# Shaping a minibinder against an actinomycete oxidoreductase

Our target is an oxidoreductase from Actinomycetes, or possibly one domain of it: MGLFSKRQKAGTPRRADLVDRDHLRDWAETRVGVEAFLEPQTTVTEPTVMLIAHDGEWTRRRVPSHDHARSLCGKLNIPVYDVALTGYPQRKRDYDTKRAAEKRGEK

We start from this 74-residue minibinder: GEEEEEEEYSEEEYKEYLKELEDELDAVEYLLEEAKKKGKDKGNINQIDFLMSKIDWLEDEIEEVEEELEELQQ

In silico complex, binder last:
Amino acid sequence: MGLFSKRQKAGTPRRADLVDRDHLRDWAETRVGVEAFLEPQTTVTEPTVMLIAHDGEWTRRRVPSHDHARSLCGKLNIPVYDVALTGYPQRKRDYDTKRAAEKRGEK
Amino acid sequence: GEEEEEEEYSEEEYKEYLKELEDELDAVEYLLEEAKKKGKDKGNINQIDFLMSKIDWLEDEIEEVEEELEELQQ
Repeated sequence: MGLFSKRQKAGTPRRADLVDRDHLRDWAETRVGVEAFLEPQTTVTEPTVMLIAHDGEWTRRRVPSHDHARSLCGKLNIPVYDVALTGYPQRKRDYDTKRAAEKRGEK
Repeated sequence: GEEEEEEEYSEEEYKEYLKELEDELDAVEYLLEEAKKKGKDKGNINQIDFLMSKIDWLEDEIEEVEEELEELQQ
């Protein structure tokens, strides 16, 4: 039995800085209506970007800077927004609400 | 008998990642409390939203890493 691929199947917990660019590209290519949201920089956290698909599903990854994230998203043809200016879209809030309800034992 | 290969990430690498996640969670929780003391302009409200979303993500990631560590440690 070949077990060396087990971590990939389970969504292996990788260090964010080791997989960020490839993950974002793959995630965006497998979903519809992806938009990027630049998250605020702080004095104690690294810059991040959140990609949010049409149905509100999202992923978050570290980026070297907001400029780097804008360049990457430009190459992927993904619109980019600044969370500090726009907030998160309602579809992301709706998605989070649906997932929380499902965890509580949906009927 | 089946052959098994070691995972790409060692127990020590998971422990290091867990420590990084826990440190970031503490920092983000501190920032959230500081943001709550500020006014309610749109920028600060959006900042609070971001910090709360980050905390939720960090807590979920920590739980997943702890599960992986338990599997490695039996």

The site combines target strands carrying E39, W58 and R60, loops carrying P40, T42 and Y88, and helical residues such as A84, K92 and R93. The binder's second helix makes most of the starting contacts, with help from its first helix and a loop near its N-terminus. Every structure and effect you will meet is computed, by comparing predicted interfaces, and nothing is measured.

Each mutant carries several swaps in the binder and faces the incumbent, our best design so far.

## 1. E4M+K42I

With E4M+K42I, predicted affinity hardly moves, and the starting design stays. Binder loop position 4 has no lasting contact as either residue. K42, on the second helix, only grazes the target's A84, and isoleucine gives up even that. The pose shifts, but neither greasy side chain finds a surface to cover.

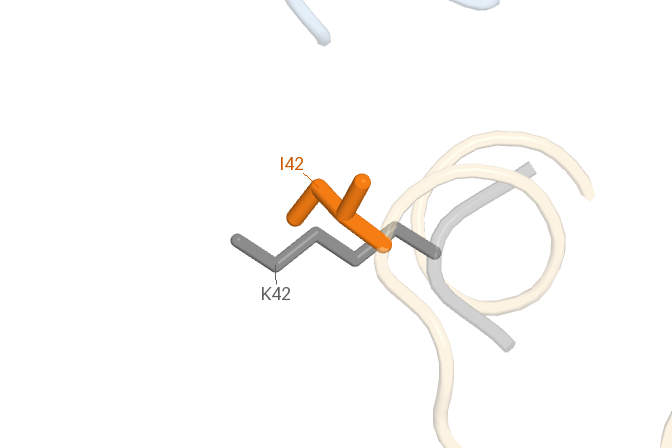
K42I, with no target residue near enough to draw; in these close-ups, old side chains are gray, new ones orange and target residues blue. Here and below, any dashes link polar atoms that lie close in one sampled model; the text counts only contacts that most of the models share.

## 2. N46H+F50E

Predicted affinity falls for N46H+F50E, so we leave it behind. The binder's N46 had hydrogen-bonded to the backbone of the target's V83 and A84, while its F50 lay against the target's E39, P40 and Y88. The mutant has no reliable pose to inspect. Histidine may be too bulky for those bonds, and glutamate would bring a negative charge near that E39. Either could be responsible.

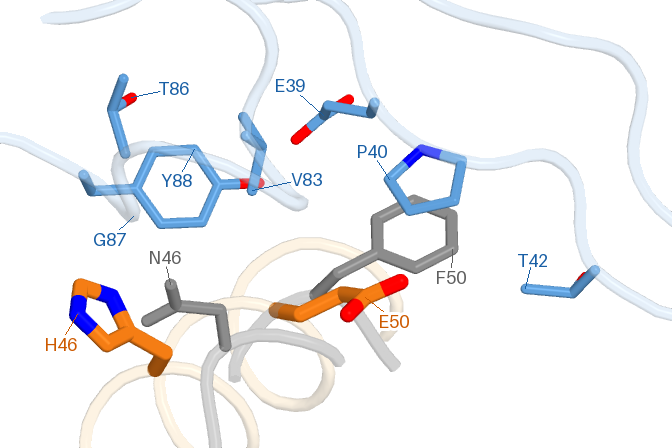
N46H+F50E among target residues including E39, P40, V83 and Y88.

## 3. D49E+L51Y

D49E+L51Y makes predicted affinity rise and becomes the incumbent. Both swaps are on the second helix. Glutamate keeps the aspartate's packing on the target's Y88 and its salt bridge to R93. Tyrosine reaches the target's T42, where leucine had no steady partner. As the pose shifts, binder Y17 meets target T12, and binder D60 pairs with target K103. The added coverage plausibly helps, though we cannot divide the credit.

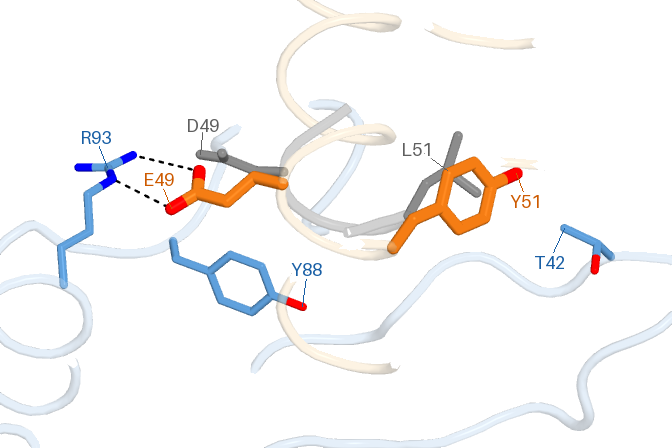
D49E+L51Y beside the target's T42, Y88 and R93.

## 4. E13Q+F50K+E61G

For E13Q+F50K+E61G, predicted affinity falls steeply, and we keep the incumbent. No trustworthy pose emerges. Binder E13, on the first helix, had touched the target's A10, while binder E61 had no regular contact. Again a charge replaces the ring at position 50, which makes that swap a suspect, but glycine could also weaken the second helix.

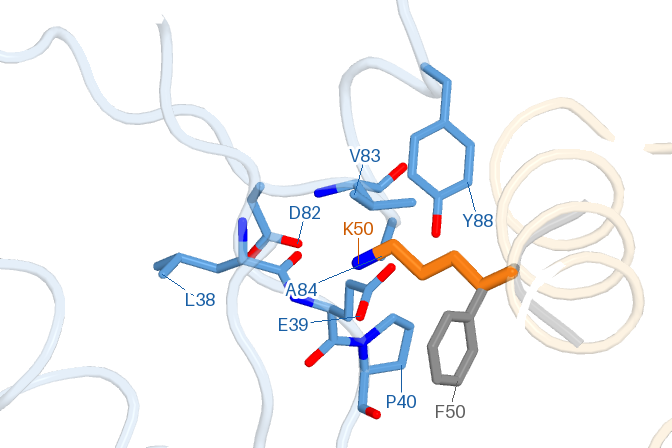
F50K laid onto the earlier design's pose, near the target's E39, P40, V83 and Y88.

## 5. Y17M+L21Y+G43E

Y17M+L21Y+G43E takes over as incumbent, with a rise in predicted affinity. On the first helix, position 17 trades packing on the target's T12 and P13 for a glancing touch of R14, and position 21 remains without a steady contact. On the second, glutamate rests on the target's A84, which glycine had scarcely reached. Glutamate also suits a helix better, so G43E is a plausible contributor, though never tested alone.

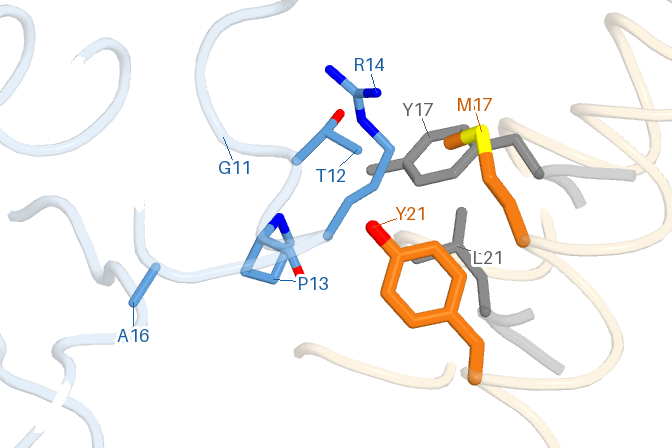
Y17M+L21Y near the target's T12, P13, R14 and A16.

## 6. D23L+Q47M

Predicted affinity rises again with D23L+Q47M, and both swaps carry forward. Position 23, on the first helix, has no stable partner before or after. On the second helix, Q47 had leaned on the target's P40, and methionine spans both P40 and A84, a natural match for a flexible, nonpolar side chain.

The pose also adjusts. Binder E24 forms a salt bridge with target R62, and binder V28 and F50 settle on target T42. Meanwhile, binder A27 leaves target V44, and binder N46 drops its bond to target V83.

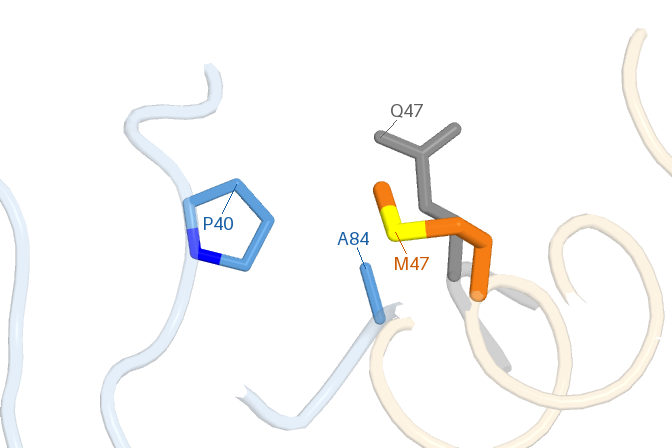
Q47M next to the target's P40 and A84.

## 7. Y9W+E61S

Y9W+E61S leaves predicted affinity about level, and the incumbent holds. In this pose, the binder's loop residue Y9 has no persistent contact, and tryptophan merely brushes the target's R14. Position 61 has no steady partner either way, so little appears to be gained or lost.

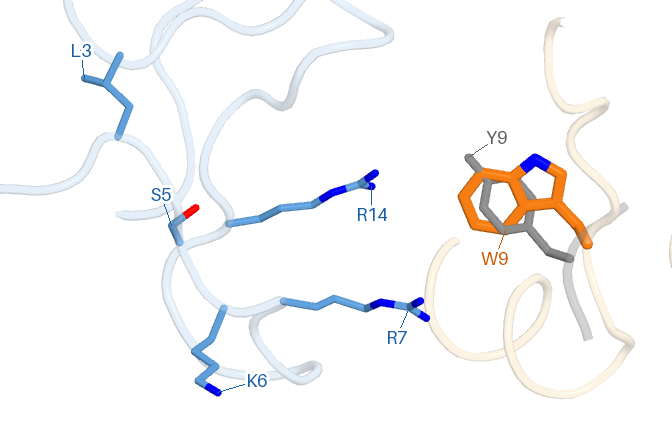
Y9W with target residues including L3, K6, R7 and R14.

## 8. E6A+E61D

A large fall in predicted affinity rules out E6A+E61D. The binder's loop residue E6 had only skimmed the target's K6, and neither new residue makes a steady contact. Yet the pose moves, breaking binder E24's salt bridge to target R62 and lifting binder V28 and F50 off target T42. Those losses may account for the fall, but the local contacts do not explain the movement.

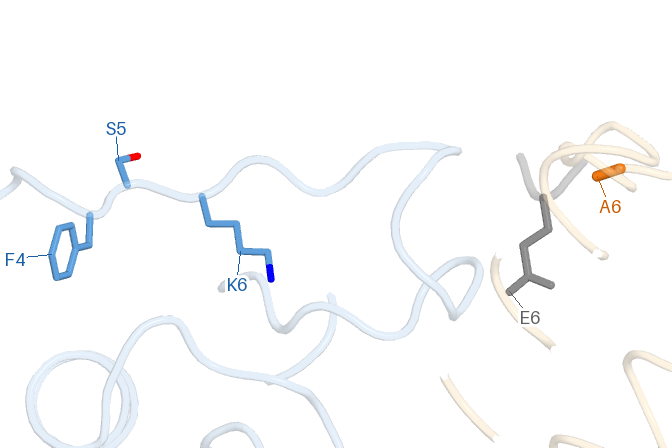
E6A near the target's F4, S5 and K6.

## 9. E6R+E24L

With E6R+E24L, predicted affinity falls sharply, and the incumbent stays. Arginine finds no partner at position 6. The binder's E24, on the first helix, had hydrogen-bonded to the target's T42 and paired with R62. Leucine can do neither and rests on the target's V44, while binder V28, L31 and F50 all leave that threonine. E24 looks like an anchor, although position 6 changed in the previous mutant too and may share the blame.

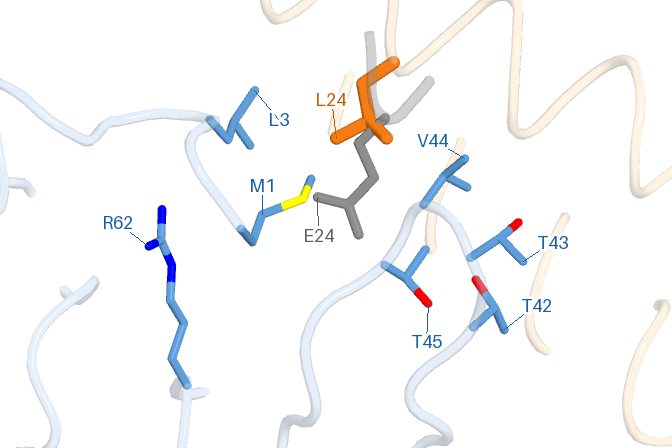
E24L among target residues including T42, V44, T45 and R62.

## 10. K42F+F50L

Predicted affinity is essentially unchanged by K42F+F50L, so neither swap is kept. Binder position 42 goes from grazing the target's L85 to packing on T86. Leucine at 50 retains the target's E39, P40 and Y88, though not T42, and binder K54 gains a hydrogen bond to target T48. Nonpolar bulk may matter more at 50 than the ring itself, unless the new contacts mask a loss.

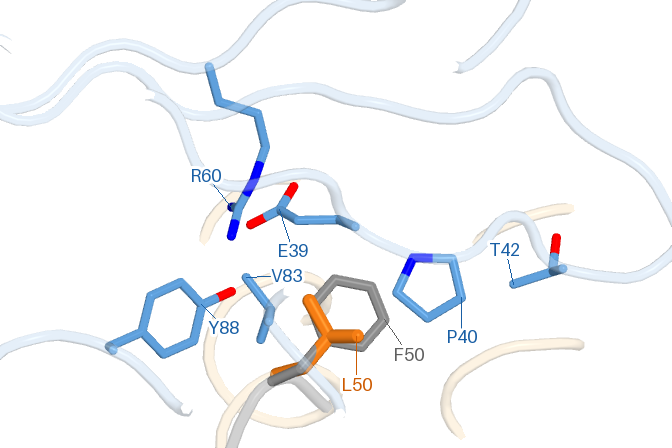
F50L beside target residues including E39, P40, T42 and Y88.

## 11. E24R+E61R

E24R+E61R brings a steep fall in predicted affinity and is set aside. Arginine at 24 loses the bonds to the target's T42 and R62 and lies against its F4 instead. Position 61 still has no steady contact. Binder V28 and L31 leave target T42, and binder E43 leaves target A84. A positive charge is a poor partner for that R62, which strengthens the case for an acid at 24.

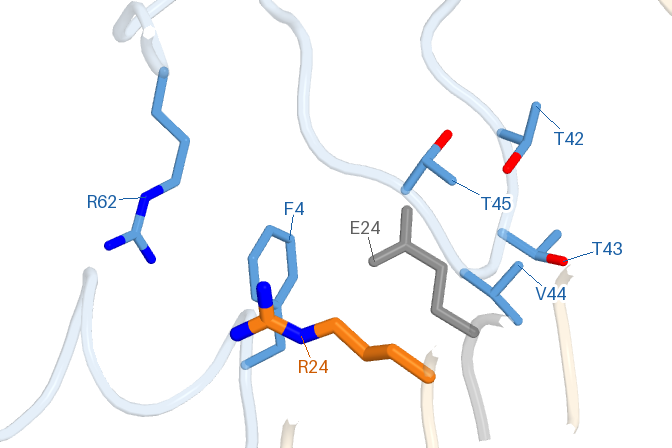
E24R with target residues including F4, T42, T45 and R62.

## 12. E8L+V28S

E8L+V28S becomes the incumbent as predicted affinity rises. The swapped residues themselves explain little. Loop position 8 goes from no steady contact to a light touch of the target's R15, and serine on the first helix only grazes the target's T42, where valine had packed. The benefit may come from the shifted pose, which sets binder Y9 on target A16 and pairs binder E20 with target R62.

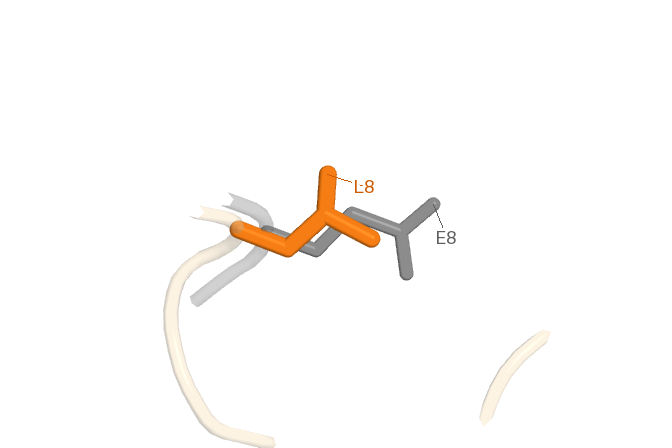
E8L, with the old binder laid onto the new pose and no target residue close enough to draw.

## 13. A27M+W57D

Predicted affinity falls a long way with A27M+W57D, and we keep neither swap. Methionine on the first helix packs on the target's V44, where alanine had just skimmed T43. On the second helix, W57 had covered the target's W58 and R60. Aspartate still touches that tryptophan and forms a salt bridge with the arginine, but probably cannot replace a broad aromatic face. Binder Y9 also loses target A16, and binder E13 its salt bridge to target R15.

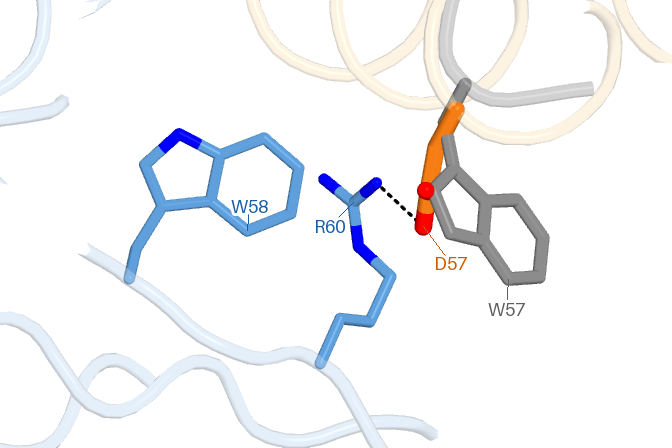
W57D beside the target's W58 and R60, with the old binder laid onto the new pose.

## 14. Y9L+E61Q

For Y9L+E61Q, predicted affinity falls, leaving the incumbent in place. By now the binder's Y9 lies against the target's R15, A16 and V19. Leucine holds none of them, and binder E13 loses its pairing with that arginine. Position 61 remains without a partner, so the likelier cause is the missing ring, which both tyrosine and the earlier tryptophan provide.

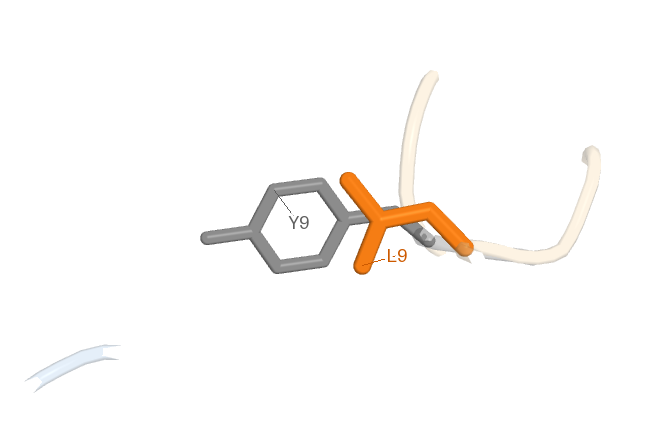
Y9L, with the old binder laid onto the new pose and no target residue within drawing range.

## 15. E7Q+E43D+E49M

E7Q+E43D+E49M is dropped after a fall in predicted affinity. Loop position 7 loses its faint touch of the target's R15, and the shorter aspartate at 43 scarcely reaches the target's A84. Methionine at 49 only brushes the target's Y88 and R93 and cannot form the salt bridge that both acids made. Binder Y9 also slips off target A16. Any of these losses could contribute.

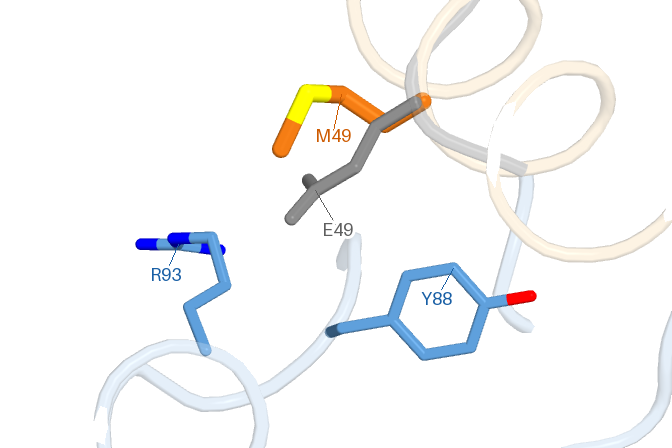
E49M near the target's Y88 and R93.

## 16. F50K+K54D

With F50K+K54D, predicted affinity falls heavily, and the incumbent stands. The binder adopts a different pose. Lysine at 50 still contacts the target's E39, P40 and Y88, and adds V83, but puts a charge in largely nonpolar surroundings. Binder position 54, which had packed on the target's R60, now forms a salt bridge with it, yet also sits near the like-charged E39. Both mismatches may outweigh the new pairing.

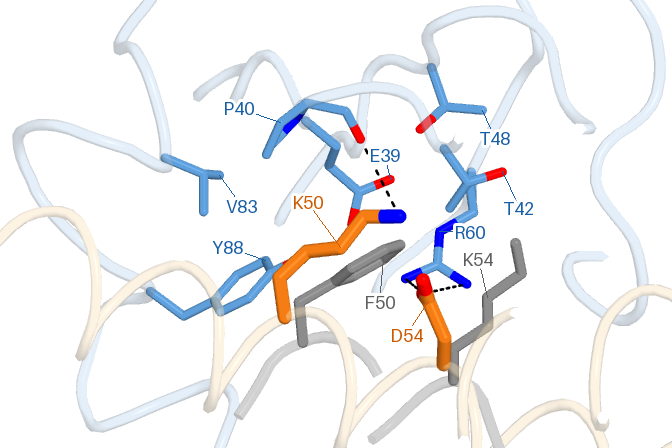
F50K+K54D among target residues including E39, P40, R60 and Y88.

## What this target wants

The best design comes from mutant 12, and its predicted affinity is far above the start's, with a confidently modelled interface: GEEEEEELYSEEEYKEMLKEYELELDASEYLLEEAKKKGKDKENINMIEFYMSKIDWLEDEIEEVEEELEELQQ

It carries E8L, Y17M, L21Y, D23L, V28S, G43E, Q47M, D49E and L51Y.

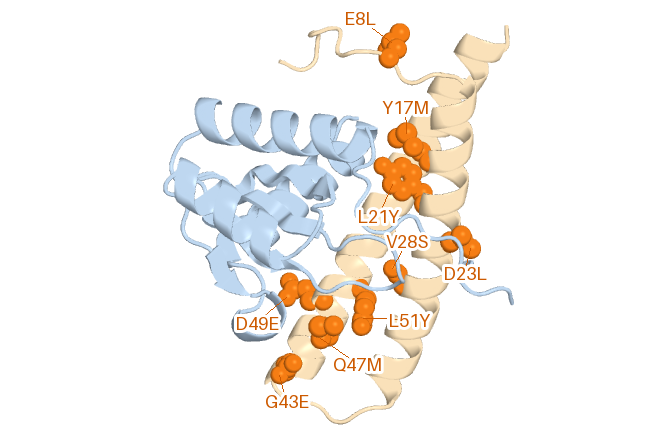
The whole final complex, with the target pale blue, the binder pale orange and side chains that differ from the start as orange spheres.

Because swaps always come in groups, each preference is an inference. On the binder's second helix, the predictions favor a large nonpolar residue at 50 against the target's P40 and Y88, methionine at 47 across P40 and A84, and tryptophan at 57 over W58 and R60. They favor glutamate at 43 to reach the target's A84 and an acid at 49 for its R93. Polar contacts complete this face: binder N46 bonds to the backbone of target A84, and binder S53, never varied, bonds to target R60 and K92.

On the first helix, the predictions favor acids facing the target's arginines, with E13 at R15, E20 at R14 and R62, and E24 at R62. The binder's L31 covers target T42, and an aromatic residue at loop position 9 suits the target's R15, A16 and V19.

The predictions argue against a charge at binder position 50, an acid at 54 near the target's E39, losing the acid at 24, or trading the tryptophan at 57 for a salt bridge. They also urge care at binder positions 6 and 61, where mutants often fare poorly despite little direct contact.